# Reshaping an antibody against a RelE family toxin

The antibody in this study covers a largely helical surface, where exposed leucines lie among polar and charged side chains beside a strand. That surface belongs to a RelE family toxin from a type II toxin-antitoxin system of *Rhodoluna limnophila*.

Target sequence: MPQYTVEYRASAQRALLTELPLKIALAAEAFINGPLRENPQRVGKKLGKEFSRLWSARLATYRIIYEIREEQIVIVVVDVRHRAHVYAARRITG

Starting antibody Fv: VH: QVQLKESGPGLVAPSQSLSITCTVSGLDLEDAVINWVRQPPGKGLEWLGMILDDGYASYNSTLKSRLSISKDNSKSQIFLKMNSLQTIDDARYYCVRLVLSNLFELYWGQGTLVTVSA VL: QAVVTQESALTTSPGETVTLTCRSSTGAVAGLYIANWVQEKPDHLFTGLIGALGRRFPGVPARFSGSLIGDKAALTITGAQTEDEAIYFCALISIGGAVFGGGTKLTVL

Computed backbone of the complex, before any changes:
């Protein structure tokens, strides 16, 4: 079964390394490198509006924002942010 | 494959500035999280700082006033600058790639020796 | 800044199990830090061993394992080999930074 390769945009790097509570960063990494890589379309939902190319998966009160590049078999993690801020345009540039 | 190579001055006079270049091959710097670490002779490792994909840098708080980390994506290079060197800054300096997609894996360069002497 | 403490030296024999520990002055490693383990061999050859969640990096022998024991991080070598003679550092990664321990010199006789 093919597994997706995971890449991280700068906003996701900043979230995981400098902003999120450490327990959330760890849980996000485990989820990204497990269920998300195995079936990114099953574990998340497409975002609407101007972000329709992006997906969101749930992690407690946080959301993992990502893009699926099916041709390259790559998941690009764009951000990890609190659910109240999912549609904030400033950090979603995918 | 990704390789990291540090290049520095070798000898530096006290109170002068240090500049070290990390040259990265096999990776676009826009996708790289790079750390600087040093090891004084016969001692342990000290984290100096890191630079993210977008150029945002975070520093060891005890050294922050003397450190600057920057990068040039067109040359695939990351730079460490440290001011006001003293003999306590003798060390082997390393650039170290952090891989988020493999649960914080660290890939080390070979390091470059810096000696501060009059 | 946290002080990260490791045993200064340990001696073991081929085939024995040895456990190296890493603790922080600021509290239990679990919940405060991501613990990584790095091996140093001559001449200044650093190789990552264990990352977050005790995960071995690619190419690291299965005899190496990472865990959290009580308030400490631990590196266990099950069935030590003579080539495992090295200095082992733990790195405790927190928000926006990291702190290394002083290193444990492992001798395999």
């Amino acid at each position: 079964m093919p597994q997706y390769t995971v890449e991280y945009r700068a906003s996701a790097q900043r979230a995981l390394l400098t902003e999120l509570p450490l327990k959330i960063a760890l849980a996000a990494e485990a989820f990204i490198n497990g269920p998300l890589r195995e079936n990114p379309q099953r574990v998340g939902k497409k975002l609407g509006k101007e972000f329709s190319r992006l997906w969101s998966a749930r992690l407690a009160t946080y959301r993992i924002i990502y893009e699926i590049r099916e041709e390259q078999i790559v998941i690009v993690v764009v951000d990890v942010r609190h659910r109240a801020h999912v549609y904030a345009a400033r950090r979603i540039t995918g | 494959q990704v390789q990291l190579k540090e290049s520095g001055p070798g000898l530096v006079a006290p109170s002068q500035s240090l500049s070290i270049t990390c040259t990265v091959s096999g990776l676009d710097l826009e996708d790289a999280v790079i750390n600087w670490v040093r090891q004084p002779p016969g001692k342990g490792l000290e984290w100096l700082g890191m630079i993210l994909d977008d150029g945002y840098a975070s520093y060891n708080s005890t050294l922050k006033s003397r450190l600057s980390i920057s990068k040039d994506n067109s040359k695939s290079q990351i730079f460490l600058k440290m001011n006001s060197l003293q003999t306590i800054d003798d060390a082997r300096y390393y650039c170290v790639r952090l891989v988020l997609s493999n649960l914080f894996e660290l890939y080390w360069g070979q390091g470059t020796l810096v000696t501060v002497s009059a | 800044q946290a002080v990260v403490t490791q045993e200064s030296a340990l001696t073991t024999s081929p085939g024995e199990t040895v456990t190296l520990t890493c603790r922080s002055s600021t509290g239990a490693v679990a919940g405060l830090y991501i613990a990584n383990w790095v091996q140093e061999k001559p001449d200044h050859l650093f190789t990552g061993l264990i990352g977050a969640l005790g995960r071995r990096f690619p190419g690291v022998p299965a005899r190496f394992s990472g865990s959290l024991i009580g308030d400490k991080a631990a590196l266990t070598i099950t069935g030590a080999q003579t080539e495992d003679e090295a200095i082992y550092f733990c790195a405790l990664i927190s928000i926006g930074g990291a702190v290394f321990g002083g290193g444990t010199k492992l001798t395999v006789l």

Every structure and outcome here is computed, and none is measured. Antibody residues carry HC (heavy chain) or LC (light chain) and are numbered sequentially along each chain; unprefixed residues are the toxin's. Each mutant is built on the running best and compared with it.

## HC p.Leu103Asp and LC p.Leu32Ile

HC Leu103 in CDR-H3 rests against Glu29, while LC Leu32 in CDR-L1 grazes Leu22. The mutant ranks worse than the starting design and yields no reliable pose. Repulsion between the new aspartate and Glu29 is plausible, though neither substitution is tested alone.

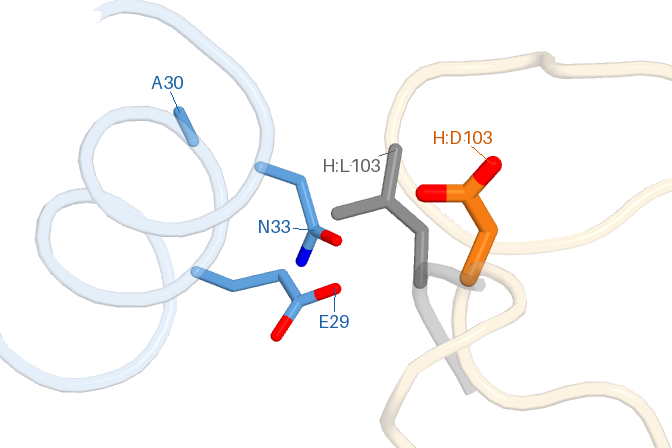
HC p.Leu103Asp near Glu29, Ala30 and Asn33, with the old side chain gray, the new one orange and toxin residues blue. Throughout, dashed lines are the polar contacts of just the one model drawn; the text goes by what most predictions agree on, which may be fewer bonds.

## HC p.Leu100Ile

HC Leu100 in CDR-H3 nestles among Tyr8, Gln13 and Leu17. Its isomer scores below the running best and cannot be placed with confidence. Branching next to the backbone may fit this spot poorly.

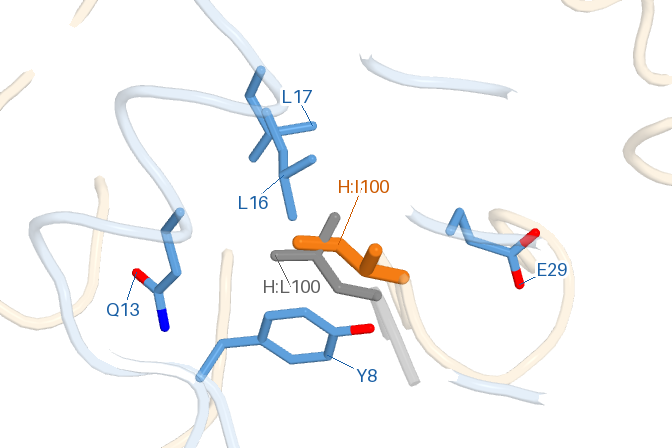
HC p.Leu100Ile beside Tyr8, Gln13, Leu16 and Leu17.

## HC p.Asp53Ser and HC p.Ser101Asn

HC Asp53 in CDR-H2 contacts Ala10 and Gln13, hydrogen-bonding to the latter through its backbone. HC Ser101 in CDR-H3 sits against Val6. The modelled interface improves, and this mutant becomes the running best.

HC Ser53 keeps the backbone bond and adds a side-chain hydrogen bond to Gln13. HC Asn101 leaves Val6 to brush Glu29 and Asn33, and HC Phe104 loses Leu17. The new bond is a likely benefit, but the pair shares the credit.

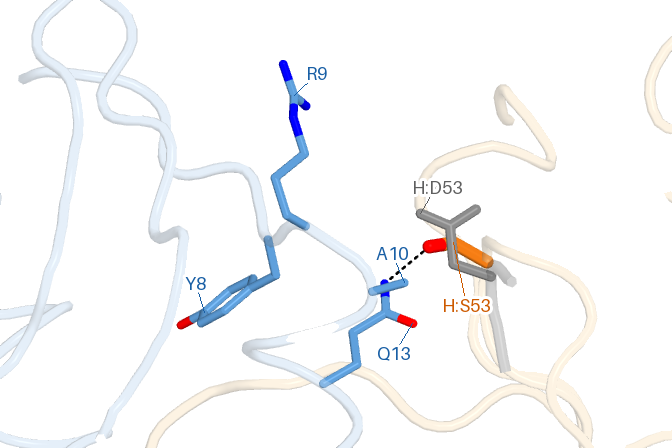
HC p.Asp53Ser beside Ala10 and Gln13.

## HC p.Leu52Gln and HC p.Asp54Asn

In CDR-H2, HC Leu52 lies against Gln13 and Arg14, while HC Asp54 touches Ala10 and forms a salt bridge with Arg14. The two amides rank far worse, with no dependable pose. Giving up both hydrophobic packing and a charge partner for Arg14 could explain it.

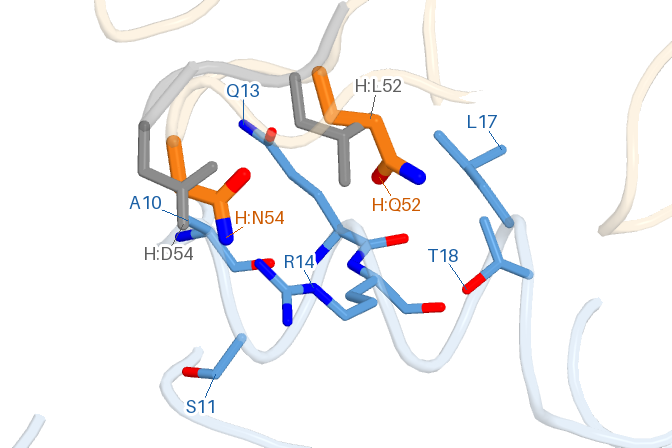
HC p.Leu52Gln and HC p.Asp54Asn laid onto the earlier design's pose, near Ala10, Gln13 and Arg14.

## HC p.Leu52Gly

Glycine removes the HC Leu52 side chain that covers Gln13 and Arg14. This is expected to reduce affinity sharply. The antibody's placement is uncertain, but a lone substitution with so large an effect suggests that the leucine supports the interface, the loop's shape, or both.

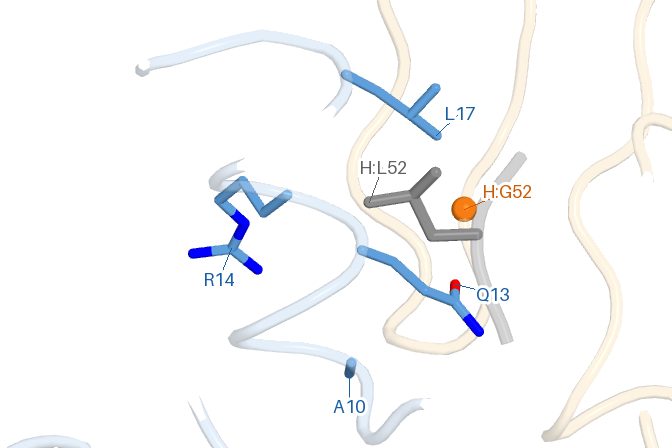
HC p.Leu52Gly beside Gln13, Arg14 and Leu17.

## HC p.Ser53Leu and HC p.Asn102Met

HC Ser53 hydrogen-bonds to Gln13, and HC Asn102 in CDR-H3 leans on Ala30. The mutant scores below the running best. HC Leu53 contacts Ala10 and Gln13 but retains only the backbone bond, while HC Met102 stays on Ala30. Extra packing may not repay the lost hydrogen bond.

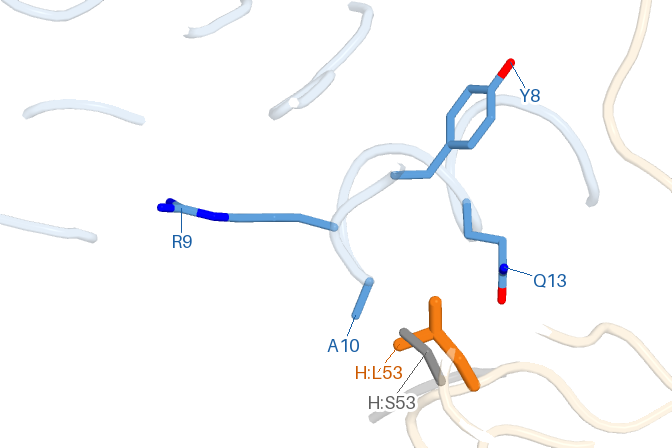
HC p.Ser53Leu beside Ala10 and Gln13.

## HC p.Val33Leu and HC p.Asp54Val

HC Val33 in CDR-H1 meets Gln13 and Leu17, and HC Asp54 pairs with Arg14 beside Ala10. The mutant ranks far worse, leaving no trustworthy pose. Valine cannot form the salt bridge, and the larger leucine may crowd the helix; either could contribute.

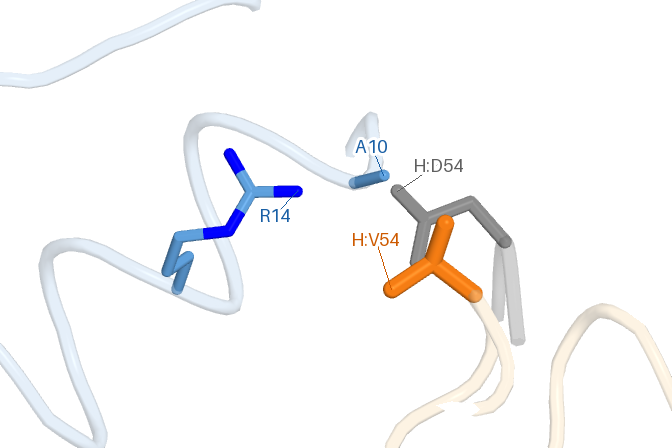
HC p.Asp54Val beside Ala10 and Arg14.

## HC p.Ser53Phe

An aromatic ring replaces the HC Ser53 hydroxyl that bonds to Gln13. The result scores far below the running best, and its contacts cannot be read reliably. Together with the leucine mutant, this suggests that the position suits a small polar residue.

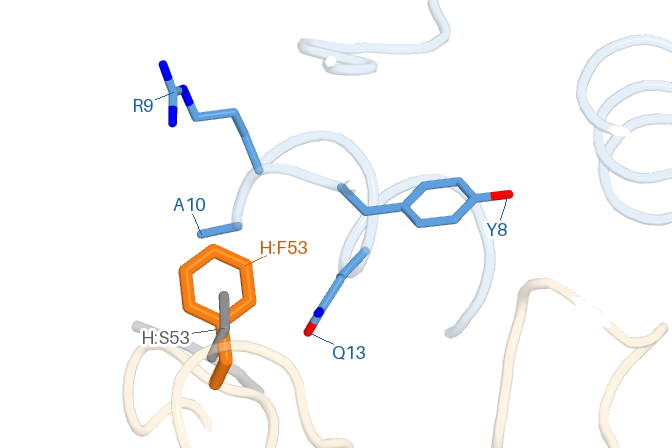
HC p.Ser53Phe near Tyr8, Arg9, Ala10 and Gln13.

## LC p.Leu32Arg and LC p.Leu53Arg

LC Leu32 skims Leu22, while LC Leu53 in CDR-L2, initially against Leu26, has no consistent contact in the running best. The two arginines are expected to enhance affinity, and both are carried forward.

LC Arg32 still skims Leu22, and LC Arg53 just reaches Leu26 and Ala30. Such light contacts explain little, although positive charge near Glu29 may help.

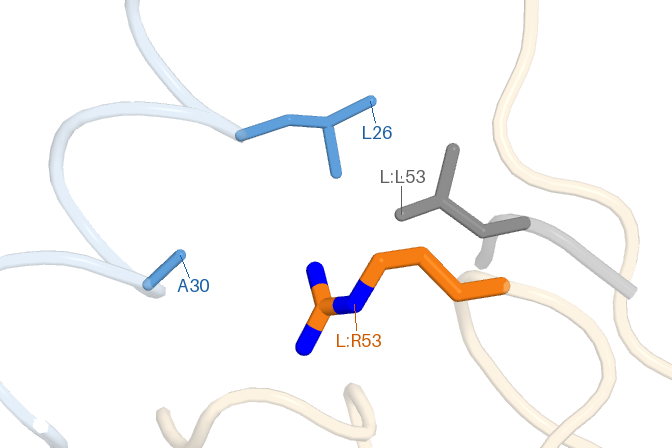
LC p.Leu53Arg near Leu26 and Ala30.

## HC p.Asp31Asn

HC Asp31 in CDR-H1 has no lasting contact with the toxin. Its neutral counterpart ranks about the same and is not kept. HC Asn31 only brushes Glu7 and Gln13, so charge here seems to matter little.

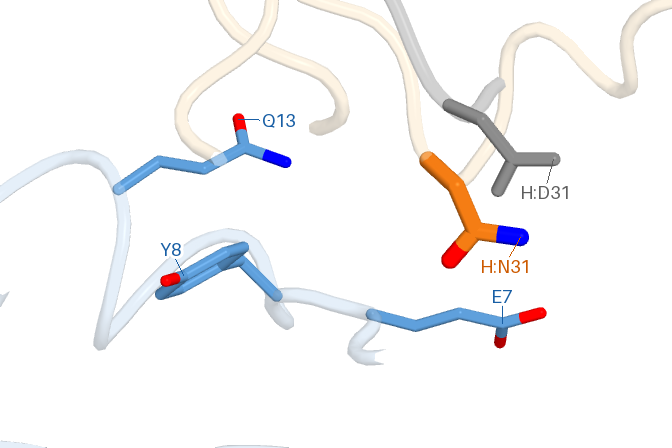
HC p.Asp31Asn near Glu7, Tyr8 and Gln13.

## HC p.Val33Ser and LC p.Ile95Asn

HC Val33 presses against Gln13 and Leu17, and LC Ile95 in CDR-L3 against Thr18 and Leu20. With both made polar, the modelled interface deteriorates.

HC Ser33 hardly reaches its partners, HC Leu52 slips off Gln13, and HC Ser53 loses its backbone bond. LC Asn95 gains a hydrogen bond to the Leu20 backbone and LC Arg53 settles on Ala30, but these apparently cannot offset the losses.

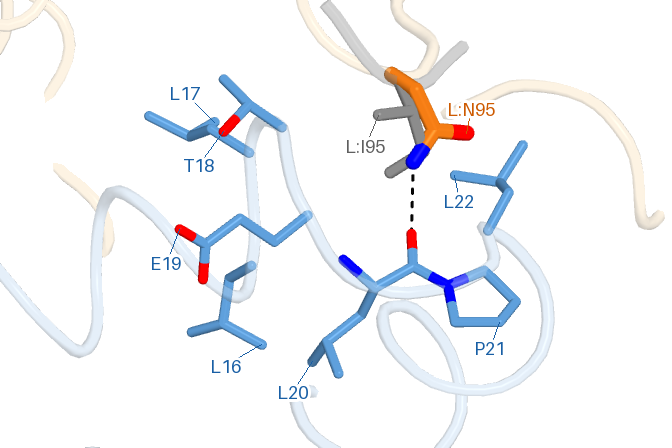
LC p.Ile95Asn near Leu17, Thr18, Leu20 and Leu22.

## LC p.Gly31Glu

LC Gly31 in CDR-L1 makes glancing contact with Lys23. The mutant scores about level with the running best, which stands. The glutamate finds no steady partner, not even that lysine, which probably explains the lack of effect.

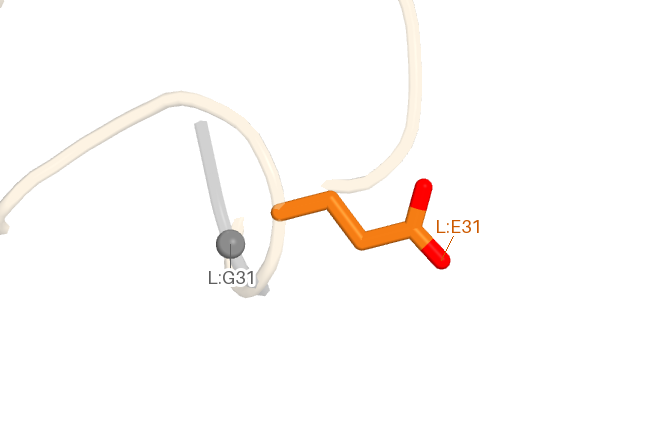
LC p.Gly31Glu, with the old antibody laid onto the new pose and no toxin residue close enough to draw.

## HC p.Leu29Ile and LC p.Ser94Ala

HC Leu29 in CDR-H1 makes no stable toxin contact, and LC Ser94 in CDR-L3 lightly touches Leu17 and Leu22. The ranking is essentially unchanged, and neither substitution is retained. The contacts also stay the same, as might be expected of conservative changes at the margins.

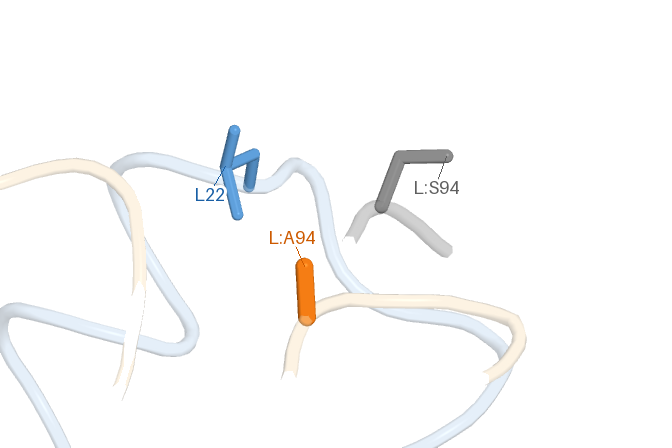
LC p.Ser94Ala near Leu22.

## HC p.Asp54Val and HC p.Tyr56Gln

Both CDR-H2 residues engage Arg14: HC Asp54 through its salt bridge and HC Tyr56 through packing. The modelled interface deteriorates greatly.

HC Val54 still touches Ala10 and HC Gln56 still meets Arg14, but the bridge is gone and HC Leu52 loses Gln13. Every mutant lacking HC Asp54 fares far worse, which points to its charge, although each carries a second substitution.

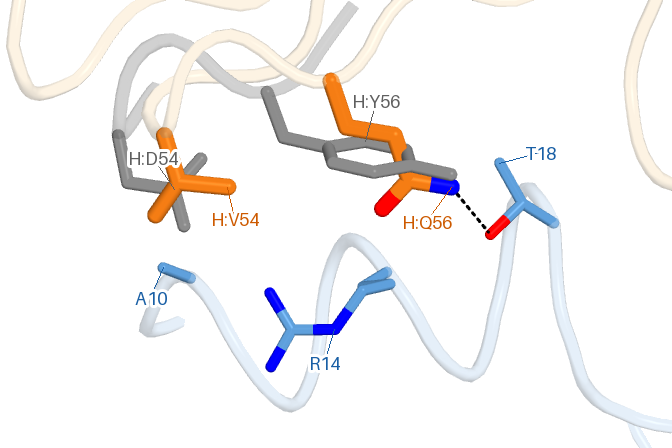
HC p.Asp54Val and HC p.Tyr56Gln beside Ala10, Arg14 and Thr18.

## HC p.Leu100Met and HC p.Asn101Ser

HC Leu100 contacts Tyr8, Gln13 and Leu17, while HC Asn101, here returned to serine, grazes Glu29 and Asn33. This pair ranks better and becomes the running best.

HC Met100 keeps the leucine's partners and adds Leu16. HC Ser101 regains Val6 and hydrogen-bonds to its backbone, and HC Tyr56 picks up Thr18. Flexible, unbranched methionine may reach where leucine and isoleucine cannot, though the serine could matter as much.

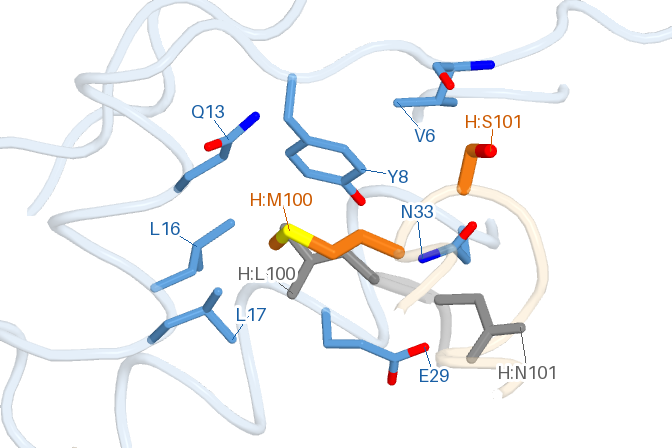
HC p.Leu100Met and HC p.Asn101Ser among Val6, Tyr8, Gln13, Leu16 and Leu17.

## LC p.Gly96Glu

LC Gly96 in CDR-L3 forms a backbone-to-backbone hydrogen bond with Leu17. Glutamate here is expected to reduce affinity. The bond disappears with nothing in its place, and LC Ile95 loses Leu22. Glycine probably allows a close approach that a side chain prevents.

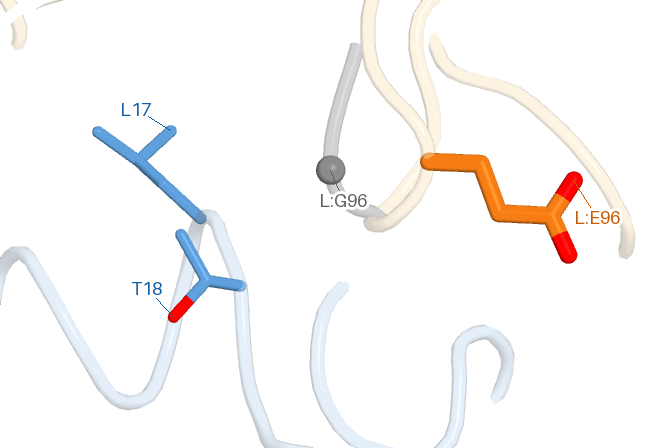
LC p.Gly96Glu near Leu17 and Thr18.

## HC p.Leu103Gly

HC Leu103 by now only grazes Glu29. The glycine mutant scores above the running best and replaces it. HC Gly103 lightly touches Glu29 and Asn33, while neighbouring HC Asn102 gains a hydrogen bond to Arg37. Glycine may let the loop settle without bringing a negative charge near Glu29, as aspartate would.

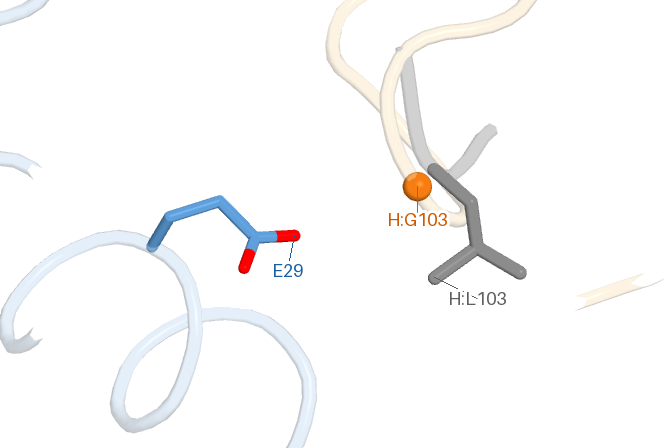
HC p.Leu103Gly near Glu29.

## The final design

The overall best combines HC p.Asp53Ser, HC p.Leu100Met, HC p.Leu103Gly, LC p.Leu32Arg and LC p.Leu53Arg. It ranks far better than the start, and its interface is predicted with moderate confidence.

Final sequence: VH: QVQLKESGPGLVAPSQSLSITCTVSGLDLEDAVINWVRQPPGKGLEWLGMILSDGYASYNSTLKSRLSISKDNSKSQIFLKMNSLQTIDDARYYCVRLVMSNGFELYWGQGTLVTVSA VL: QAVVTQESALTTSPGETVTLTCRSSTGAVAGRYIANWVQEKPDHLFTGLIGARGRRFPGVPARFSGSLIGDKAALTITGAQTEDEAIYFCALISIGGAVFGGGTKLTVL

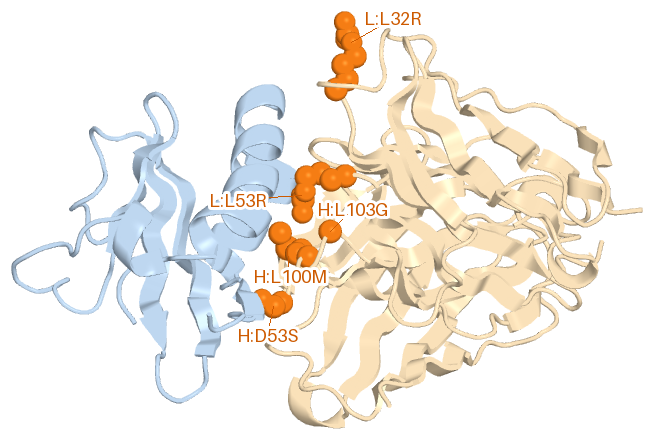
The final complex, with the toxin pale blue, the antibody pale orange and side chains that differ from the start as orange spheres.

## What this toxin wants from a binder

The predictions favor hydrophobic cover around Leu17, supplied by HC Val33, HC Met50, HC Leu98, HC Met100, HC Phe104 and LC Ile95. Along Gln13 and Arg14, they favor nonpolar bulk at HC 52, a small hydrogen-bonding residue at HC 53 and a carboxylate at HC 54, with HC Tyr56 alongside.

Around that core, the model has HC Ser101 bonding to the Val6 backbone, HC Asn102 bonding to Asn33 and Arg37, and LC Arg53 forming a salt bridge with Glu29. Glycine is preferred at LC 96 and HC 103.

Single substitutions argue against stripping HC 52 of its side chain, or placing phenylalanine at HC 53, isoleucine at HC 100 or glutamate at LC 96. Paired ones warn, less directly, against making the hydrophobic contacts polar, putting an acid beside Glu29, or leaving Arg14 without its charge partner.